Minibinder mutations against a polyketide cyclase family protein

The binder covers a largely hydrophobic surface formed by helices, strands and loops of its target, a Bacteroidota protein of the polyketide cyclase / dehydrase and lipid transport family. All structures and outcomes here are computer predictions, not measurements.

Target sequence: MGPTYYDMKKQISTSIRIETSPKVIWDILIDFNAYPEWNPFIRSISGKLTLGAKLKVALMGMNFKPQIMELIPNKSFIWLGHLGMKGLFDGEHKFHVIDNGDGSSTFEQSERFSGILVRLFSSSLDKNTKNGFIEMNEKLKLRAEHRSLSNDK

Starting binder, 69 residues: GPTLEEMKEVTRKFLRLAGVDPDKVDSDEPFDREAHLAALEKLSPEEKRILAAAIAYAMYGGNPSLLSQ

Structure prediction before any mutation:
């Protein structure tokens, strides 16, 4: 086993307050058919929503097949995937919904990256990835709060 | 920034240099770390920048404005 610093790891984390219940946010996250309507980066997701299942996630001309590693309704959805072959650029992606106890939620989106390509791009990766997560968070917030207002009776 | 076609071409070139058929990539394929590192060193500086852009593109889900900057 060679020097471990070739297996550089990076973690990016963002959060946003959303003025809805965890269920409203969760229902958007698991409605894979609707992702093209709101998500600026994920063009489609298909597959079974079951722990251990492999999904097919379509990005801009690239596909990857992450495995669902955690699935806790209204709380946590984690997948683990890689771009190209395993070990080049791997990512553990987490969607985490926290009930604030006052009718609102905190949504956290994070990624832990590993692989030989992470080392070559680490500082650029931080900024570009974080901005992408921030944009996704804002779109999720808009969609969730619109649904909450539409259902308010 | 690089086009989608440029990113695809450089990604495919990288895989071929590492001894991987880009049309038959499978998550179960053996990872040859030294072959992949050597493949990186065969890319020009511009090709390395295009490969980095392809990775960033994949993570953002294809926001074209991020790639044109």
């Amino acid at each position: 086993m060679g020097p471990t610093y070739y297996d550089m790891k990076k973690q990016i984390s963002t959060s946003i307050r959303i003025e809805t219940s965890p269920k409203v946010i969760w229902d958007i996250l698991i409605d894979f058919n609707a992702y093209p309507e709101w998500n600026p980066f994920i063009r489609s997701i298909s597959g079974k929503l079951t722990l251990g299942a492999k999904l097919k996630v379509a990005l801009m001309g690239m596909n990857f097949k992450p495995q669902i590693m955690e699935l806790i309704p209204n709380k946590s959805f984690i997948w683990l995937g890689h771009l190209g072959m395993k070990g080049l650029f791997d990512g553990e992606h987490k969607f985490h919904v926290i009930d604030n106890g006052d009718g609102s939620s905190t949504f956290e989106q994070s990624e832990r990256f590993s692989g030989i390509l992470v080392r070559l791009f680490s500082s650029s990766l931080d900024k570009n990835t974080k901005n992408g997560f921030i944009e996704m968070n804002e779109k999720l917030k808009l969609r969730a709060e619109h649904r909450s207002l539409s259902n308010d009776k | 920034g690089p086009t989608l076609e440029e990113m695809k071409e450089v990604t495919r070139k990288f895989l071929r240099l590492a001894g991987v058929d880009p049309d038959k990539v499978d998550s179960d394929e053996p990872f040859d770390r030294e072959a992949h590192l050597a493949a990186l060193e065969k890319l020009s500086p511009e090709e390395k920048r295009i490969l980095a852009a392809a990775i960033a593109y994949a993570m953002y889900g294809g926001n074209p404005s991020l790639l044109s900057q």

Each round mutates the parent, the best design so far. Residues belong to the binder unless assigned to the target.

1. What does p.Phe14Ile + p.Ala52Phe do? Phe14 in helix 1 grazes target Leu88 and Leu117; Ala52 in helix 3 grazes target Phe121. Result: Predicted binding is reduced, and the parent stays. The model cannot place the variant reliably, so contacts offer no explanation.

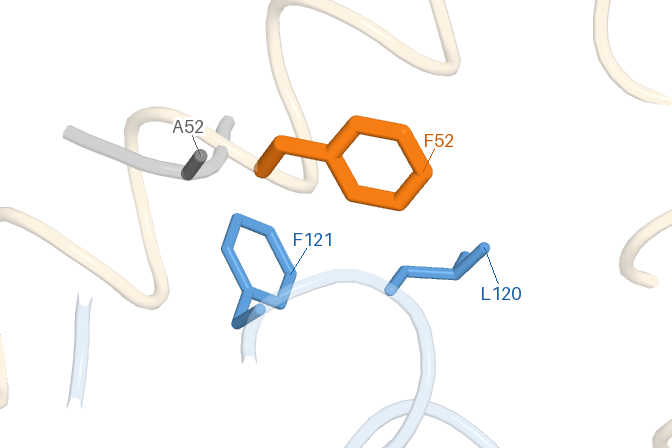
p.Ala52Phe near target Leu120 and Phe121, with the old side chain gray, the new one orange and target residues blue. Each close-up shows one of several predicted models, with close polar atoms joined by dashes; the text follows the consensus of the predictions, so the two can differ.

2. How does p.Val25Phe + p.Arg33Glu + p.Ala54Glu fare? Loop residue Val25 brushes target Met85, and Ala54 has no steady partner. Arg33 in helix 2 lies against target Tyr6 and Ile116 and forms a salt bridge with Asp7. Result: The calculation disfavors it. No dependable pose emerges, though Glu33 might repel target Asp7.

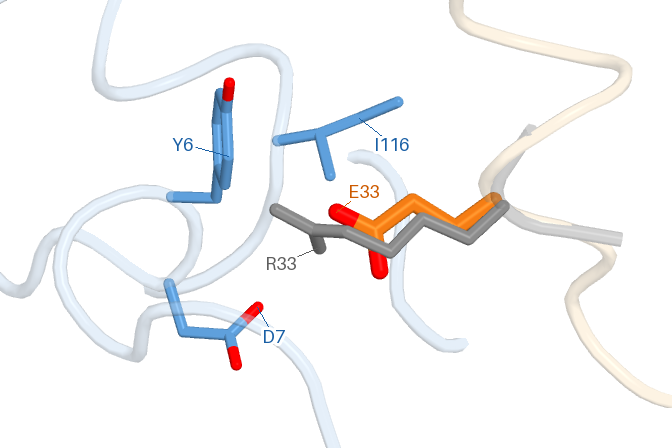
p.Arg33Glu, overlaid on the parent's pose, with target Tyr6, Asp7 and Ile116.

3. What about p.Arg33Leu + p.Gly61Val? Arg33 pairs with target Asp7, and loop residue Gly61 skims target Met60. Result: The variant is less likely to bind, by the model, and its placement is uncertain. Losing the salt bridge or glycine's flexibility could be responsible.

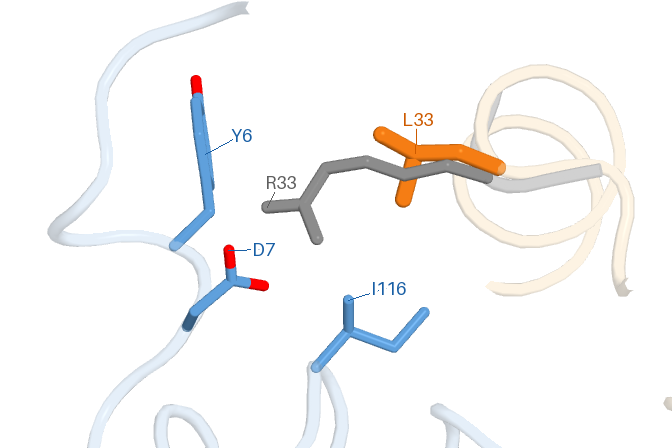
p.Arg33Leu, overlaid on the parent's pose, with target Tyr6, Asp7 and Ile116.

4. What follows from p.Met59Ile + p.Tyr60Trp in helix 3? Met59 touches target Phe89 and Phe113. Tyr60 meets target Phe41, Asn128 and Thr129, hydrogen bonding to the last one's backbone. Result: Predicted binding is improved, making this the parent. Ile59 contacts target Leu83 and Phe89, while Trp60 rests on Phe41 and Thr129 without the hydrogen bond. Hydrophobic fit may outweigh that bond.

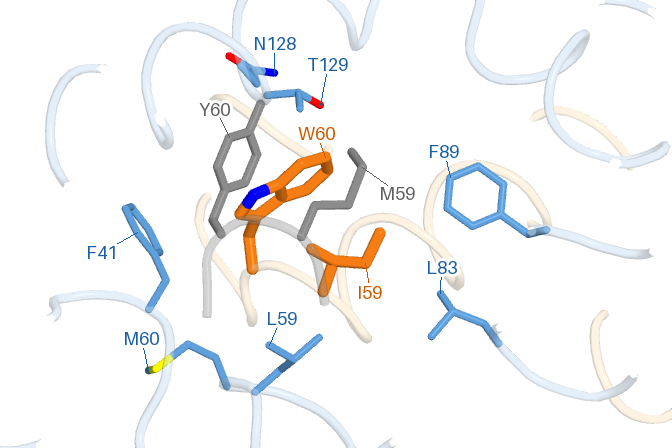
p.Met59Ile + p.Tyr60Trp with target Phe41, Leu83, Phe89 and Thr129.

5. How does p.Leu15Tyr + p.Ser27Glu + p.Phe31Ala compare? Leu15 in helix 1 lacks a steady partner. In the following loop, Ser27 grazes target His82 and Gly84, and Phe31 covers target Lys86, Gly87, Leu88 and Ile116. Result: The calculation strongly favors it, and all three mutations carry forward. Tyr15 reaches target Met85 and Leu88, Glu27 touches only lightly, and Ala31 and Glu29 form backbone hydrogen bonds with target Lys86. Removing the phenyl ring may let the two backbones pair.

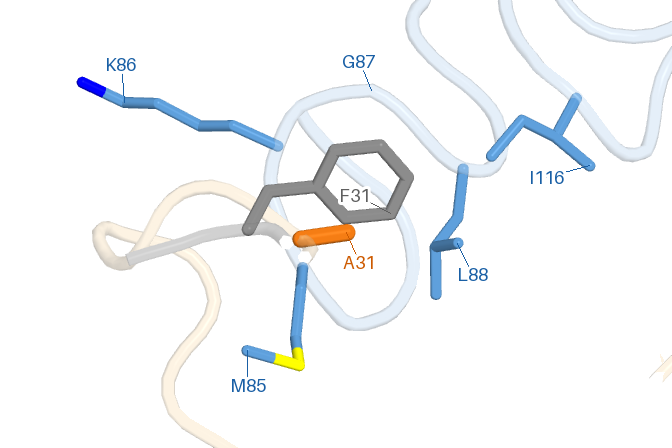
p.Phe31Ala beside target Met85, Lys86, Leu88 and Ile116.

6. What does the loop make of p.Asp26Gln + p.Glu27Asp + p.Asp28Glu? Asp26 brushes target Met85, Glu27 skims target Lys65, His82 and their neighbors, and Asp28 forms a salt bridge with target Lys54. Result: Predicted binding is essentially unchanged, so the parent stays. Asp27's backbone bonds to target His82, and Glu28 keeps the bridge, suggesting that either acid serves there.

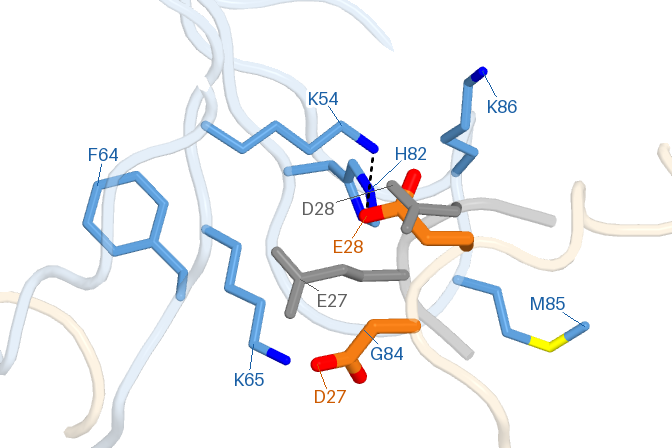
p.Glu27Asp + p.Asp28Glu with target Lys54, Lys65 and His82.

7. What comes of p.Leu40Phe + p.Glu41Gly + p.Ala52Glu? In helix 2, Leu40 contacts target Leu117 and Leu120, while Glu41 has no lasting contact. Ala52 rests on target Phe121. Result: The variant is about as likely to bind, by the model, and is not kept. Phe40 adds target Arg119 and Glu52 hydrogen bonds to target Ser122, but losses at Arg33 and Trp60 may offset this.

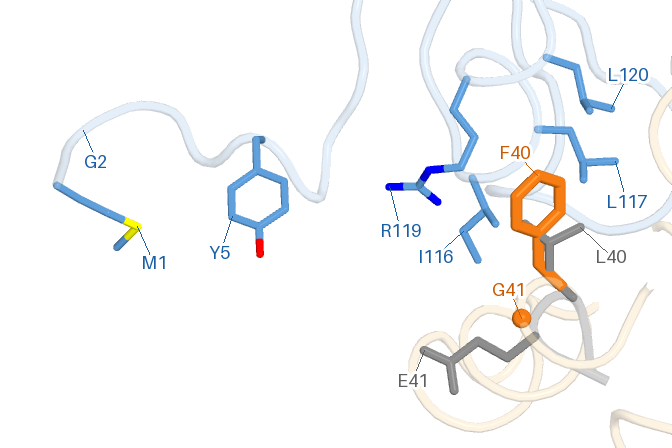
p.Leu40Phe + p.Glu41Gly with target Leu117, Arg119 and Leu120.

8. How does p.Pro30Gln + p.Lys48Tyr + p.Ala58Ser fare? Pro30 grazes target Met85 and Lys86. In helix 3, Lys48 leans on target Leu120, and Ala58 touches target Met62 and makes backbone bonds with Gly61 and Met62. Result: Predicted binding is sharply reduced. Tyr48 keeps its contact, but the binder shifts, and Ser58 and Glu29 lose their backbone bonds. Position 58 may have little room for a hydroxyl.

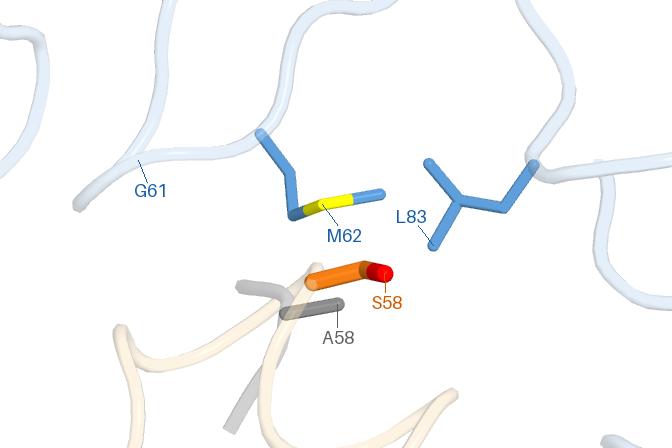
p.Ala58Ser with target Gly61, Met62 and Leu83.

9. What does p.Ala31Val + p.Ala38Lys + p.Ala52Gln bring? Ala31 bonds to target Lys86 and touches Leu88, Ala38 in helix 2 has no regular partner, and Ala52 meets target Phe121. Result: The calculation disfavors it. Val31 adds target Met85 and Gly87, Gln52 bonds to target Leu120's backbone, and Lys38 stays free. Ala58 loses its bond to target Gly61, so the extra bulk may disturb the fit.

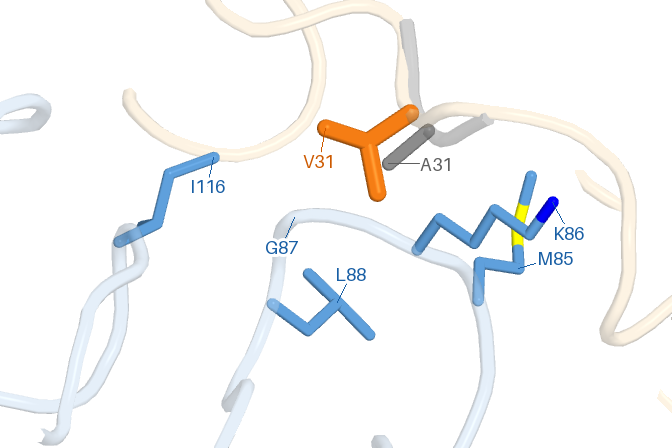
p.Ala31Val beside target Met85, Lys86, Gly87 and Leu88.

10. What about p.Leu37Phe + p.Leu66Glu? Leu37 in helix 2 sits against target Tyr5 and Ile116, and Leu66 in the tail brushes target Asn128. Result: Predicted binding is about the same, and the parent stands. Phe37 switches to target Met1 and Tyr6, perhaps an even trade, while Glu66 remains peripheral.

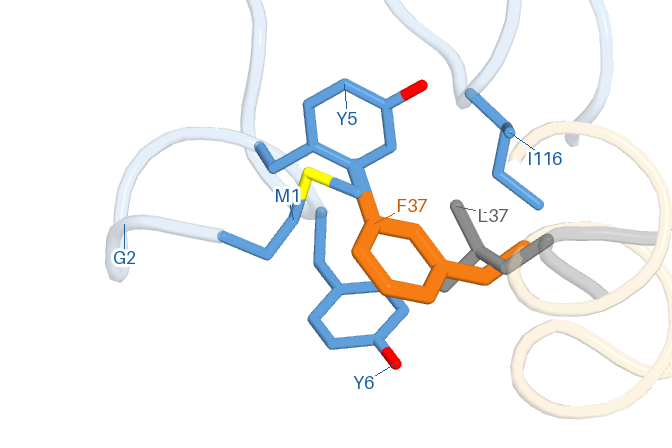
p.Leu37Phe with target Met1, Tyr5, Tyr6 and Ile116.

11. How does p.Phe14Trp + p.Glu27Arg + p.Asp28Glu compare? Phe14 now rests on target Leu88 and Leu117, Glu27 skims the region around target His82, and Asp28 pairs with target Lys54. Result: By the model, it is less likely to bind. Trp14 keeps its partners, Arg27 bonds to target Asn63 and His82, and Glu28 adds a bridge to target Lys86. Leu40 loses target Leu117, possibly displaced by the larger ring, but the contacts leave the cause unclear.

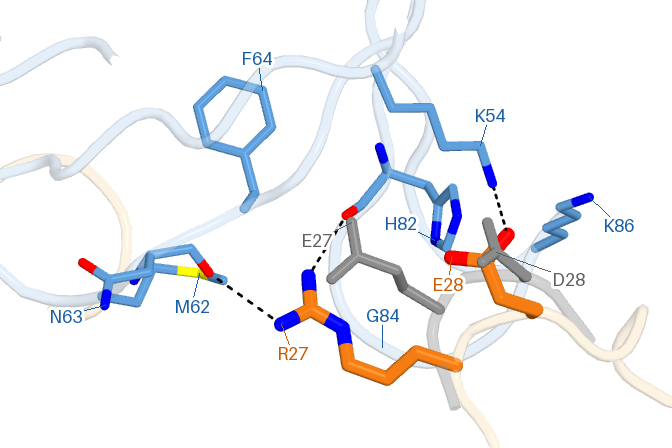
p.Glu27Arg + p.Asp28Glu with target Lys54, Asn63, His82 and Lys86.

12. What follows from p.Glu27Ala + p.Ala31Pro + p.Ile55Leu? Glu27 touches the target lightly, Ala31 bonds to target Lys86, and Ile55 in helix 3 nestles among target Phe89, Leu117 and Phe121. Result: The calculation strongly disfavors it. Leu55 keeps those partners and Ala27 gains a backbone bond to target Lys86, but positions 29 and 31 lose theirs. Proline lacks an amide hydrogen and plausibly disrupts the pairing.

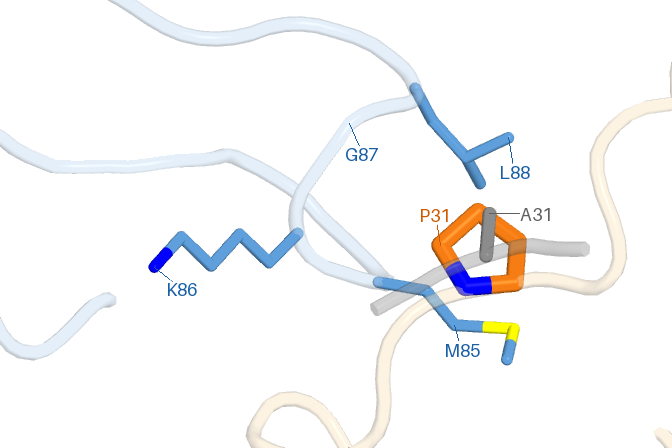
p.Ala31Pro beside target Met85, Lys86, Gly87 and Leu88.

13. What does p.Glu29Arg + p.Ala38Lys + p.Ile55Tyr do? Glu29 touches target Met85 and bonds to Lys86's backbone, Ala38 has no steady contact, and Ile55 meets target Phe89, Leu117 and Phe121. Result: The variant is more likely to bind, by the model, and becomes the parent. Arg29 keeps its contacts, Lys38 stays free, and Glu27 gains a backbone bond to target Lys86. Tyr55 retains the hydrophobic partners and hydrogen bonds to target Leu83's backbone, a plausible source of the gain.

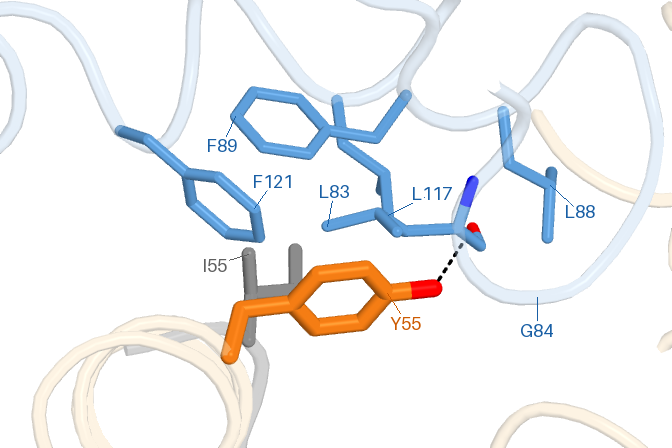
p.Ile55Tyr with target Leu83, Phe89, Leu117 and Phe121.

14. How does p.His36Tyr + p.Ile59Lys fare? His36 in helix 2 lies on target Leu88, and Ile59 on target Leu59 and Leu83. Result: Predicted binding is reduced. Tyr36 adds target Met85 and Lys59 forms a salt bridge with target Glu111, but Tyr15 loses its contacts and Tyr55 its hydrogen bond. Tyr36 may crowd out Tyr15, and a charge may sit poorly among leucines.

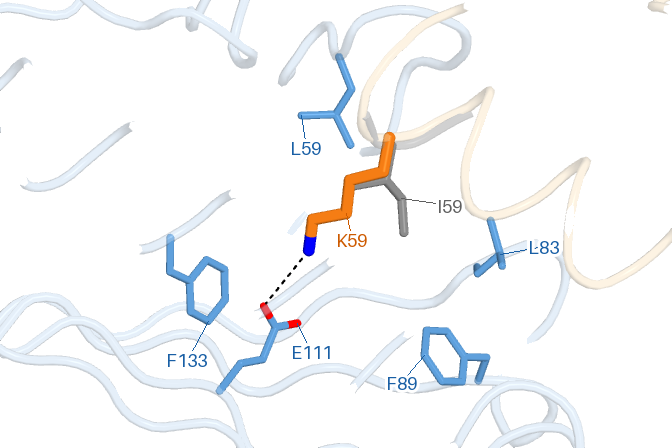
p.Ile59Lys with target Leu59, Leu83, Phe89 and Glu111.

15. What comes of p.Arg29Glu + p.Tyr57Arg + p.Trp60Tyr? Arg29 contacts target Met85 and Lys86, and Tyr57 in helix 3 grazes target Met60 and Gly61. Trp60 now spans target Phe41, Asn128, Thr129, Gly132, Phe133 and Met136. Result: The calculation disfavors it. The binder shifts, and Glu29 keeps only its backbone bond. Tyr60 hydrogen bonds to target Thr129 but loses Phe41, Gly132, Phe133 and Met136, suggesting that the smaller ring underfills this site.

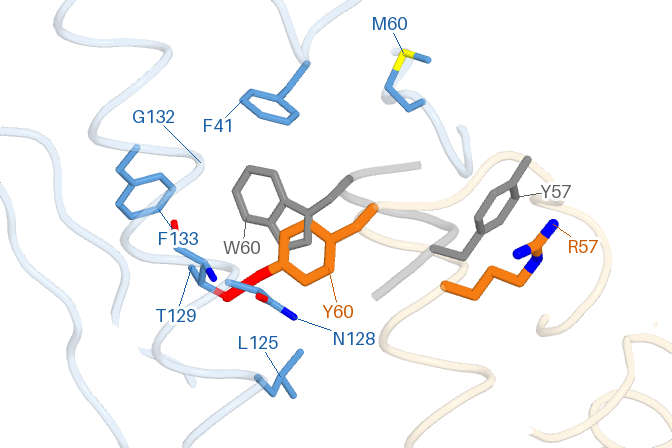
p.Tyr57Arg + p.Trp60Tyr with target Phe41, Met60, Thr129 and Phe133.

16. What about p.Ala31Leu + p.Ala52Trp + p.Trp60Asp? Ala31 meets target Lys86 and Leu88, Ala52 touches target Phe121, and Trp60 occupies the site by target Phe41 and Phe133. Result: It is far less likely to bind, by the model. Leu31 and Trp52 add contacts, but the binder moves and Asp60 only grazes target Leu125 and Asn128. A short acid probably cannot replace the large hydrophobic ring.

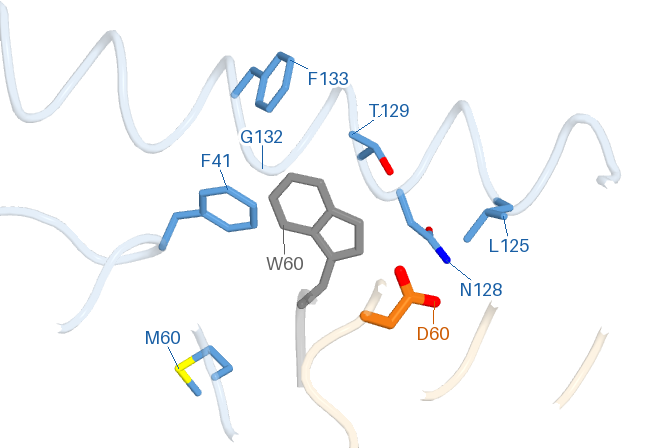
p.Trp60Asp with target Phe41, Leu125, Asn128 and Phe133.

17. How does p.Val20Phe + p.His36Met + p.Tyr57Gln compare? Loop residue Val20 touches target Met85, His36 rests on target Leu88, and Tyr57 brushes target Met60 and Gly61. Result: Predicted binding is reduced. Phe20 keeps its partner, Met36 adds target Ile116, Gln57 skims only target Gly61, and Ala31 loses target Leu88. These small changes do not clearly explain the decline.

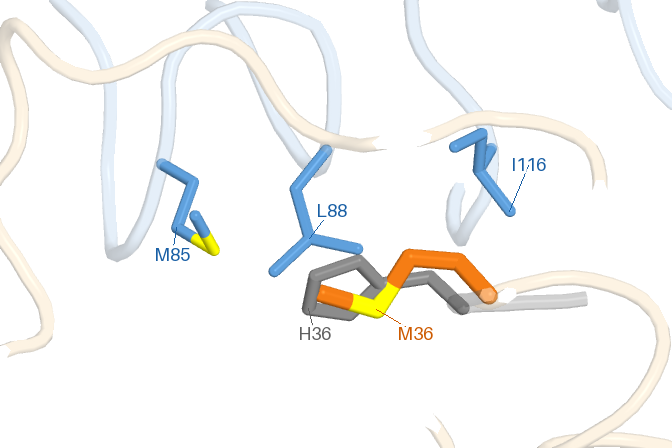
p.His36Met with target Met85, Leu88 and Ile116.

18. What does p.Ala31Val + p.Tyr55Phe + p.Ala58Thr bring? Ala31 bonds to target Lys86, Tyr55 to target Leu83, and Ala58 to the backbone of target Met60, Gly61 and Met62. Result: The calculation strongly disfavors it. Val31 keeps its bond, but Phe55, lacking the hydroxyl, loses its bond and its contact with target Phe121. Thr58 loses its backbone bonds, as serine did. Both losses probably contribute.

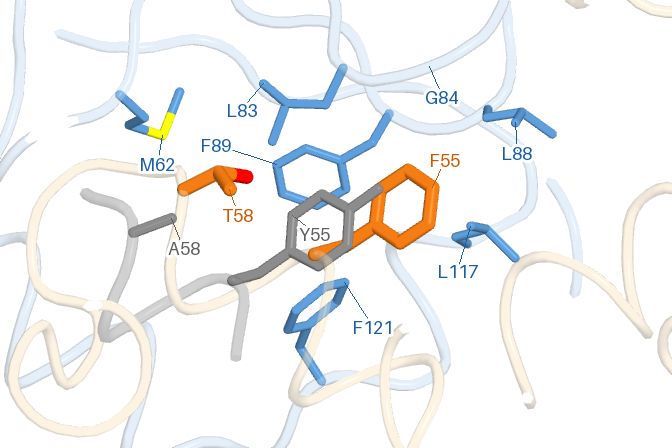
p.Tyr55Phe + p.Ala58Thr with target Met62, Leu83, Phe89 and Phe121.

The best design comes from round 13 and combines p.Leu15Tyr + p.Ser27Glu + p.Glu29Arg + p.Phe31Ala + p.Ala38Lys + p.Ile55Tyr + p.Met59Ile + p.Tyr60Trp. Its predicted binding is greatly improved over the start, with a confidently modelled interface.

Final binder: GPTLEEMKEVTRKFYRLAGVDPDKVDEDRPADREAHLKALEKLSPEEKRILAAAYAYAIWGGNPSLLSQ

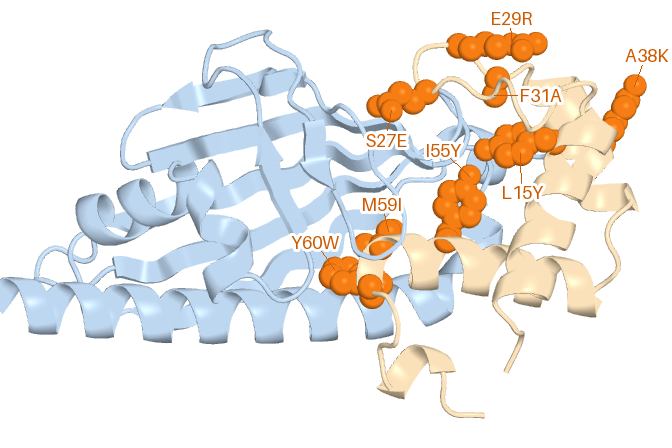
The final complex, with the target pale blue, the binder pale orange and side chains that differ from the start as orange spheres.

What does this target want from a binder? Mutations always come in groups here, so preferences at single positions are inferences. The predictions favor a hydrophobic helix 3: Trp60 against target Phe41, Phe133 and Met136, Ile59 against target Leu59 and Leu83, and Tyr55 combining ring packing with a hydrogen bond to target Leu83. Phe14 and Tyr15 cover target Leu88 and its neighbors, while Arg33 lies against target Tyr6 and Ile116.

They also favor backbone pairing: positions 27, 29 and 31 with target Lys86, and position 58 with target Met60 through Met62. Alanine does best at 31 and 58, and either acid at 28 pairs with target Lys54. The predictions argue against proline or bulk at 31, serine or threonine at 58, lysine at 59, a smaller residue at 60 and replacing Arg33. Added contacts seem to help little when they cost the backbone bonds.